Engineer: Which surface of the target, an SCP2 domain-containing protein from Deferribacterales, does this nanobody cover?

The target sequence is MENILNEAIQNYKGMSEKTTIYFIVDESIKKTVVADLDKLEVHDGKTVDNADCVCKISSNLFKKIWYENYKPGMKEIFSGELKTNNPEILQNFLKACGK

The starting nanobody is ELQLVESGGGLVQAGGSLTVSCAASGSTLSDYVVGWSRQAPGKERELVAEIWLWWGTRYADTVKGRFTISRDNAKNTLYLQMNSLKPEDTAMYYCAAVRLKNVEGPQRIYWGQGTQVTVSG

Here is the predicted structure of the unmutated complex.
Amino acid sequence: MENILNEAIQNYKGMSEKTTIYFIVDESIKKTVVADLDKLEVHDGKTVDNADCVCKISSNLFKKIWYENYKPGMKEIFSGELKTNNPEILQNFLKACGK
Amino acid sequence: ELQLVESGGGLVQAGGSLTVSCAASGSTLSDYVVGWSRQAPGKERELVAEIWLWWGTRYADTVKGRFTISRDNAKNTLYLQMNSLKPEDTAMYYCAAVRLKNVEGPQRIYWGQGTQVTVSG
Repeated sequence: MENILNEAIQNYKGMSEKTTIYFIVDESIKKTVVADLDKLEVHDGKTVDNADCVCKISSNLFKKIWYENYKPGMKEIFSGELKTNNPEILQNFLKACGK
Repeated sequence: ELQLVESGGGLVQAGGSLTVSCAASGSTLSDYVVGWSRQAPGKERELVAEIWLWWGTRYADTVKGRFTISRDNAKNTLYLQMNSLKPEDTAMYYCAAVRLKNVEGPQRIYWGQGTQVTVSG
């Protein structure tokens, strides 16, 4: 997880507006990502009350998306490996990181 | 509450084509991730096609190039166009929908009652 977020910081190309994403990985690792126009900040835990996107994901699925160009679908939703309230923001964030 | 009703199944010759439909009521289908699954006798239910809201369409390898999923938001209806049908495509076809809004608790999956497709020859 830390390696993915370090790569995200280095690869981040920016978004059209400041965006917050709250990640819960393996139901235990909690990170708040603040995606500013030209930089990315990663904070431990929940640092905003109402993130623009909440993403609950398994570390295995995150690695497949990040390293294997895997696009999740209904299978991952049915199994609960991916839960999110804003899949468009998640997709835009991944694109901004080159994924 | 969202309800899904499939129609358009039937008997078709191998090599033929068929379109099945899934009419949605009670909610707008455009807010959902949608797909088609099938179940043949003695086999597990298999996802064959899906529309992800922003990531586009995806197909099982067994139907890729032969099946096309589409959505008509004005009619609140999901379609599956099936071409070059094979006896192996014989199954009950179900549409499914999931709304991605809830991160806490279980996600509600809506299923239709199914429509039978039988491919002879």

Analyst: It covers a patch of helices, strands and loops. The target's helices supply Met74, Ile77, Phe78 and Pro87, its strands Lys56, Lys83 and Thr84, and a loop Lys71, Pro72 and Gly73. Numbering is sequential along each chain, with no antibody scheme. All structures and changes in binding here are computed, not measured.

Engineer: How would Leu100Val, in CDR3, change the binder's engagement with the target?

Analyst: It leaves predicted engagement about the same. Leucine touches the target's Ile77 and Pro87, while the shorter valine reaches only Pro87, and the binder's Val103 loses the target's Val54. Those contacts seem dispensable here. The starting design remains the baseline, the best design so far, on which each round builds.

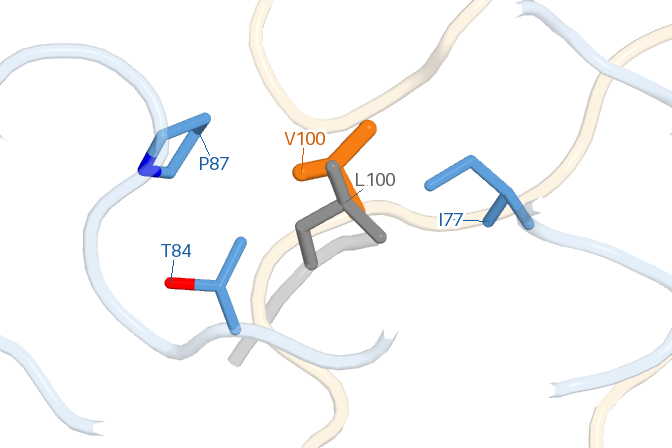
Leu100Val, with the old side chain gray, the new one orange, and target residues Ile77, Thr84 and Pro87 blue. Each close-up shows one of several predicted models, with close polar atoms joined by dashes; a bond that most other predictions lack is treated as absent in the text.

Engineer: Would Trp54Arg, in CDR2, hurt how this binder sticks?

Analyst: No, it is predicted to have no real effect. Tryptophan lies against the target's Pro87, Glu88 and Gln91. Arginine keeps Gln91 and trades a hydrogen bond to Glu88 for one to Asn92, but sits near the like charge of the target's Lys95. Gains and losses may cancel, and the baseline stays.

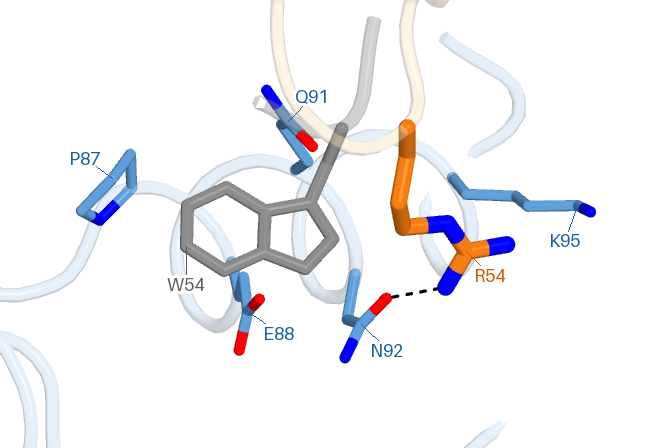
Trp54Arg beside target residues Pro87, Glu88, Gln91, Asn92 and Lys95.

Engineer: Does Trp52Leu, also in CDR2, help or hurt?

Analyst: It helps predicted binding and becomes the baseline. Tryptophan contacts the target's Gly73, Ile77 and Leu82, whereas leucine rests on Lys71. The binder's neighbouring Leu53 now meets the target's Pro72 and forms a backbone-to-backbone hydrogen bond with it. Removing the bulky ring plausibly lets CDR2 settle along this target loop.

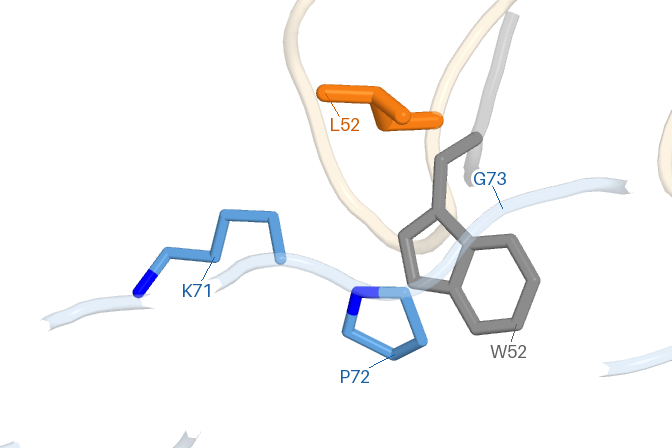
Trp52Leu, with the old binder laid onto the new pose, near target residues Lys71, Pro72 and Gly73.

Engineer: Should I expect Glu104Gly, in CDR3, to leave binding intact or change it?

Analyst: Expect it to stay intact. The glutamate only grazes the target's Lys56, and glycine has no lasting contact, so there is apparently little to lose. The baseline keeps Glu104.

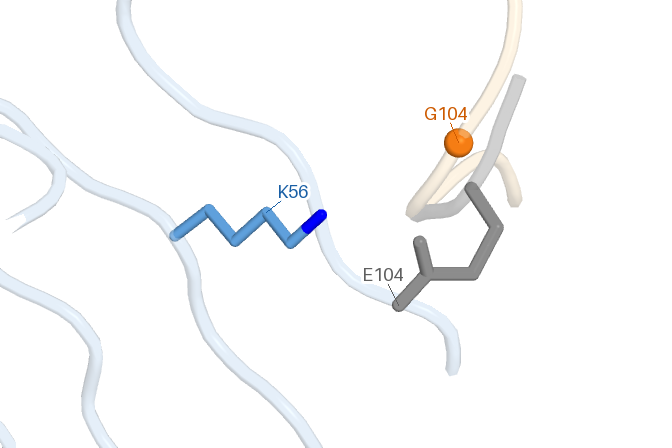
Glu104Gly beside the target's Lys56.

Engineer: Comment on whether Trp55Gly, in CDR2, favours or disfavours binding.

Analyst: It favours predicted binding and is carried forward. In the baseline, tryptophan leans on the target's Lys71, while glycine makes no stable contact, so contacts don't explain the gain. Glycine's small size or backbone freedom may let the loop sit more comfortably.

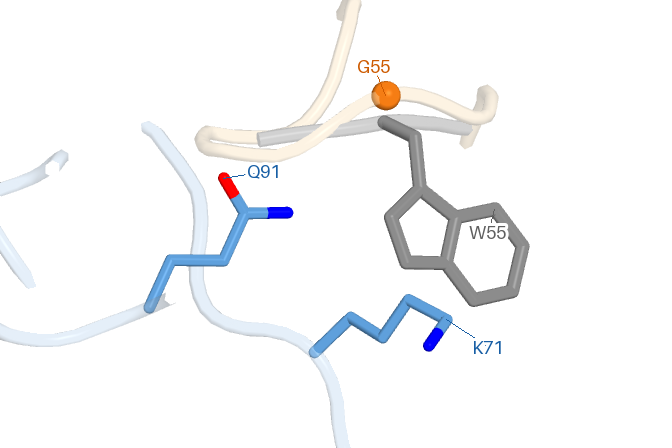
Trp55Gly near target residues Lys71 and Gln91.

Engineer: Will Leu52Tyr let the binder engage the target more strongly?

Analyst: No, less strongly in the prediction, so leucine stays. Both side chains touch the target's Lys71, but with tyrosine the binder's Arg58 loses its hydrogen bond to the target's Tyr70 and its salt bridge to Glu76. New CDR3 contacts apparently don't compensate. Together with the tryptophan result, this suggests that a large aromatic ring fits position 52 poorly.

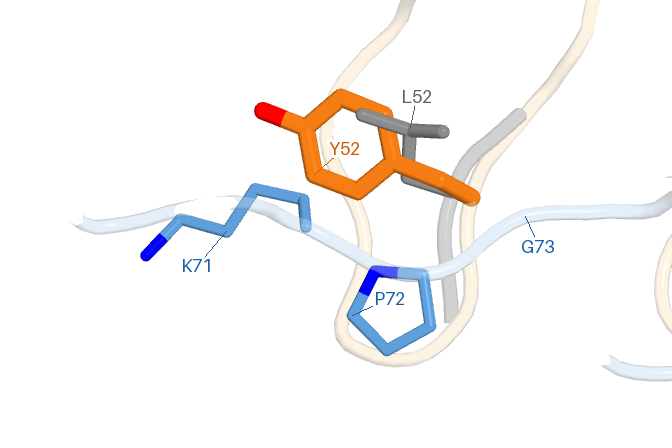
Leu52Tyr beside target residues Lys71, Pro72 and Gly73.

Engineer: How would Ile109Thr, in CDR3, change engagement?

Analyst: Modelled engagement is essentially unchanged, and the baseline stands. Threonine, branched like isoleucine but smaller and more polar, still meets the target's Phe78, which may be all this position needs. Elsewhere, the binder's Leu47 picks up the target's Lys75, while the backbone of the binder's Val103 loses a hydrogen bond to the target's Lys56.

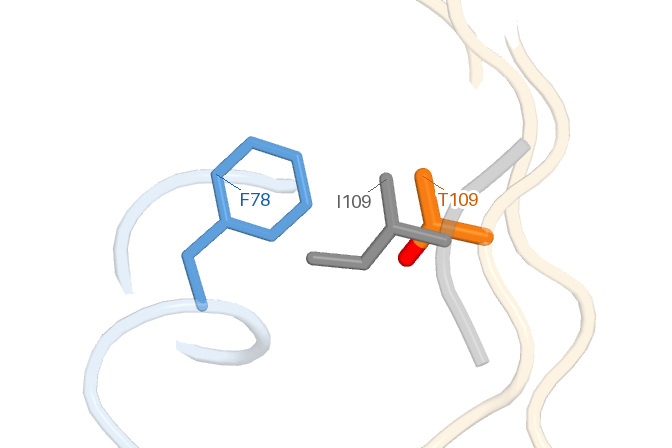
Ile109Thr next to the target's Phe78.

Engineer: Would Ala96Ile, at the base of CDR3, hurt how it sticks?

Analyst: No, the prediction shows no real effect. Both residues contact the target's Met74. The larger isoleucine finds no new partner, and some contacts elsewhere drop away, including that of the binder's Trp111 with the target's Phe78. Extra bulk seems tolerated without being useful, and alanine stays.

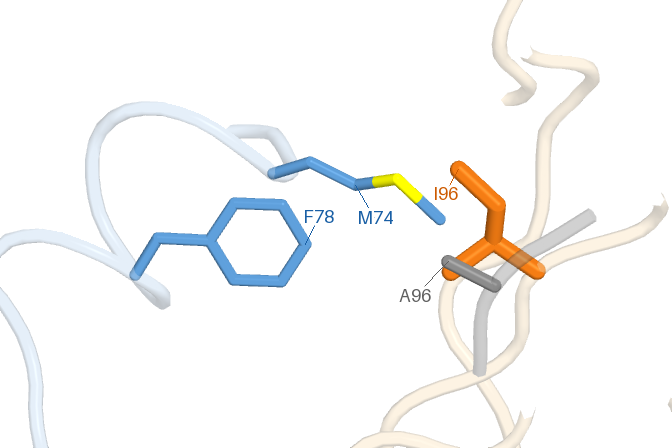
Ala96Ile near target residues Met74 and Phe78.

Engineer: Does the CDR2 pair Leu52Ala/Trp54Ser help or hurt?

Analyst: It hurts predicted binding badly and is dropped. In the baseline, the binder's Leu52 touches the target's Lys71. Its Trp54 now nestles among the target's Pro72, Leu90, Gln91 and Leu94 and hydrogen-bonds to the backbone of Pro87. The variant cannot be placed reliably, so its contacts are unknown. Losing so much nonpolar surface is a likely cause, though neither change can be blamed alone.

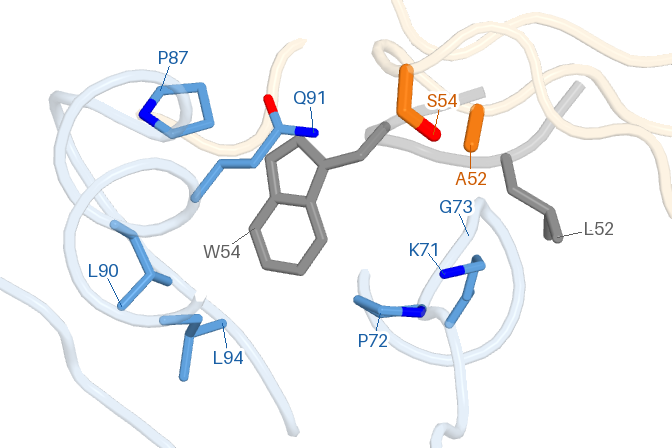
Leu52Ala/Trp54Ser, laid onto the earlier design's pose, with target residues including Lys71, Pro72, Pro87, Leu90 and Leu94.

Engineer: Should I expect Val98Tyr, in CDR3, to leave binding intact or change it?

Analyst: Expect a change for the worse, so valine stays. Both side chains contact the target's Ile77, and the binder even adds contacts with the target's Gly73 and Lys75, which leaves the loss unexplained. A long ring with a polar tip may suit this nonpolar spot less well than compact valine.

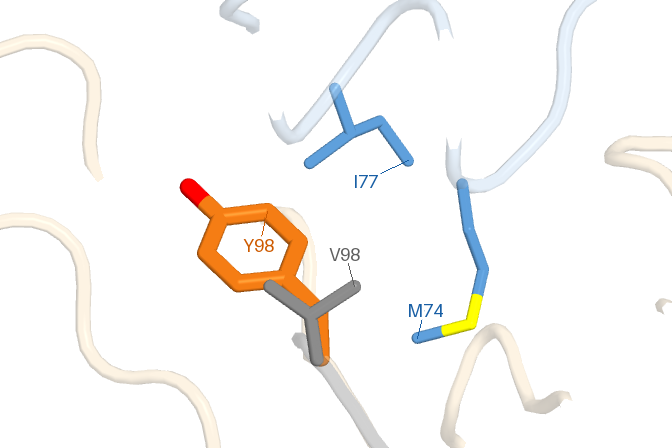
Val98Tyr beside target residues Met74 and Ile77.

Engineer: Does Lys101Asn, in CDR3, favour or disfavour binding?

Analyst: It is predicted to do neither, and lysine stays. The hydrogen bond to the target's Thr84 runs between backbones and survives the swap, which may explain the tolerance. Asparagine also touches the target's Asn85, while contacts elsewhere are both gained and lost.

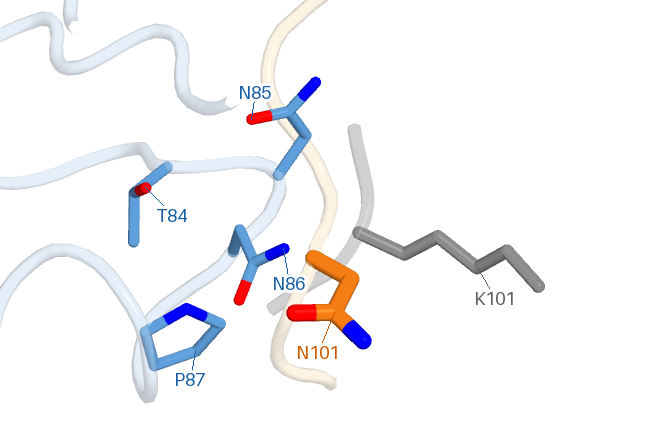
Lys101Asn alongside target residues Thr84, Asn85, Asn86 and Pro87.

Engineer: Will Arg99Phe/Leu100Val, in CDR3, let the binder engage more strongly?

Analyst: Yes, more strongly as modelled, and both changes join the baseline. Arginine has no settled contact, and phenylalanine only brushes the target's Ile77. Valine keeps the target's Pro87 but gives up Ile77 and Thr84. Meanwhile, the binder's Leu53, Arg58 and Val98 gain packing against the target's Ile77, Tyr70 and Phe78 respectively, though some other contacts go. The benefit may therefore be indirect. Leu100Val alone is neutral on the starting design, but that is a different background, so the credit belongs to the pair.

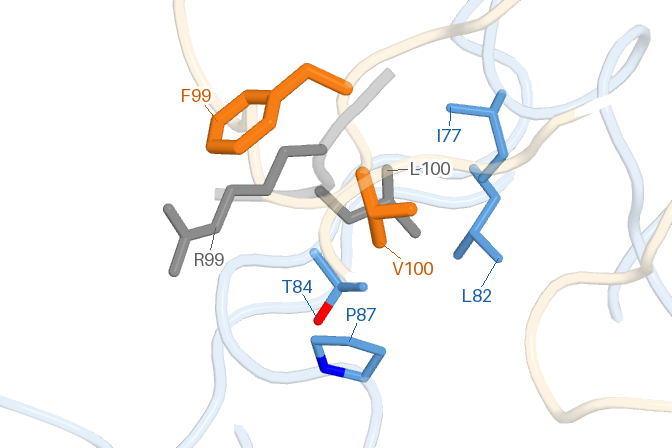
Arg99Phe/Leu100Val near target residues Ile77, Leu82, Thr84 and Pro87.

Engineer: How would Ile109Leu change engagement?

Analyst: Predicted engagement stays about level, so isoleucine remains. Leucine lies against the target's Phe78 as isoleucine does, and the binder's Leu53 regains the target's Pro87. As in the threonine round, the exact shape at position 109 seems to matter little.

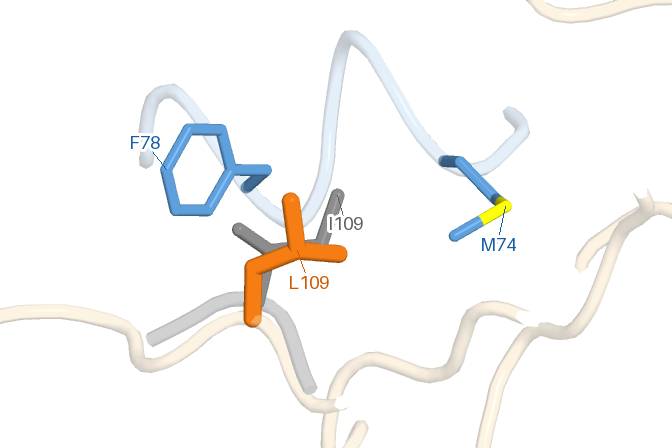
Ile109Leu beside target residues Met74 and Phe78.

Engineer: Would Val33Arg/Arg58Phe, in CDR1 and CDR2, hurt how it sticks?

Analyst: Yes, it's predicted to hurt a great deal, and the baseline holds. Valine contacts the target's Met74 and Ile77, while arginine in its place keeps only Met74. The binder's Arg58 hydrogen-bonds to the target's Tyr70 and the backbone of Lys71, bonds that a phenylalanine ring cannot make, and that position loses its hold. A charge beside nonpolar residues and the missing hydrogen bonds could both contribute.

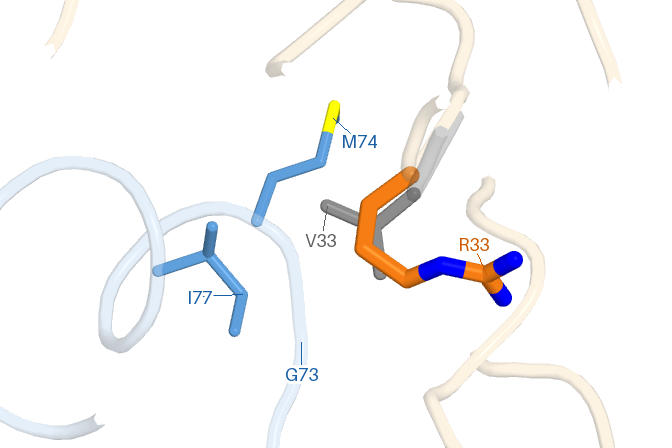
Val33Arg near target residues Gly73, Met74 and Ile77.

Engineer: Does Trp54Asn/Val98Leu, in CDR2 and CDR3, help or hurt?

Analyst: It hurts predicted binding severely and is not kept. Asparagine leaves tryptophan's site around the target's Leu90 and Leu94 and touches only Lys71. Leucine retains the target's Ile77 and Phe78 and adds Met74, while the binder's Gly105 loses its backbone hydrogen bond to the target's Lys83. The vacated site is a plausible cause, but this round doesn't separate the changes.

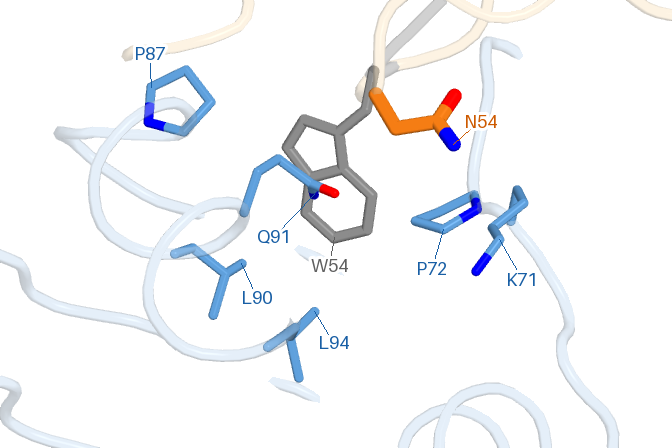
Trp54Asn with target residues Lys71, Pro72, Pro87, Leu90, Gln91 and Leu94.

Engineer: Should I expect Trp54Phe/Lys101Gln, in the same two loops, to leave binding intact or change it?

Analyst: Expect a change for the worse, so neither is kept. Phenylalanine occupies tryptophan's site, but lacks the ring NH that can bond to the backbone of the target's Pro87. Its own backbone bonds to the target's Gln91 instead. Glutamine keeps lysine's contacts with the target's Asn85 and Pro87. The smaller ring and its missing bond may matter, although removing lysine's charge could too.

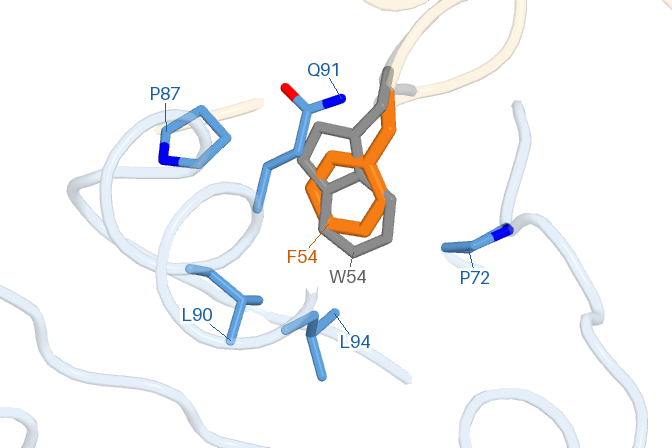
Trp54Phe among target residues Pro72, Pro87, Leu90, Gln91 and Leu94.

Engineer: Which design ranks best overall?

Analyst: The one carrying Trp52Leu/Trp55Gly/Arg99Phe/Leu100Val. Its predicted binding is far better than that of the starting design, and its interface is modelled with confidence.

Its sequence is ELQLVESGGGLVQAGGSLTVSCAASGSTLSDYVVGWSRQAPGKERELVAEILLWGGTRYADTVKGRFTISRDNAKNTLYLQMNSLKPEDTAMYYCAAVFVKNVEGPQRIYWGQGTQVTVSG

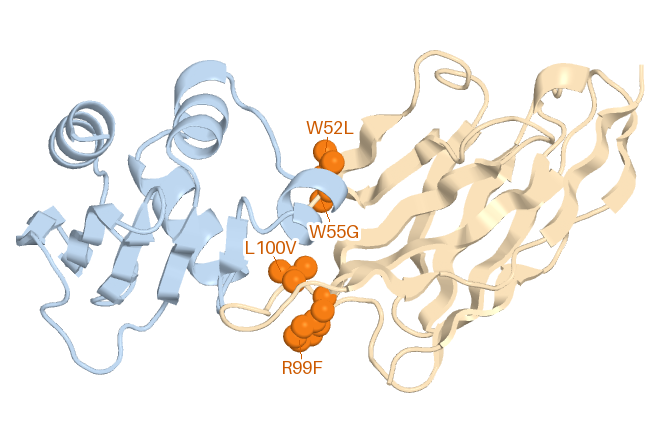
The whole final complex, with the target pale blue, the binder pale orange and the side chains that differ from the start as orange spheres.

Engineer: What does this target want from a binder?

Analyst: The predictions favour compact nonpolar side chains over the target's Met74, Ile77 and Phe78, supplied by the binder's Val33, Ala96, Val98 and Ile109. In CDR2, they favour leucine over a large aromatic at 52 and glycine over tryptophan at 55. In that setting they favour tryptophan at 54, which reaches the target's Pro72, Leu90 and Leu94, although the evidence comes from paired changes and arginine does about as well there on the starting design.

Hydrogen bonds to the target's backbone surround this packing, from the binder's Glu50, Leu53, Trp54, Arg58 and Gln107. In CDR3, Phe99 and Val100 are favoured together, while positions 96, 101, 104 and 109 tolerate the single changes tried. The predictions argue against tyrosine at 52 or 98, against the pairs that shrink Trp54, and against putting a charge at 33 while removing Arg58.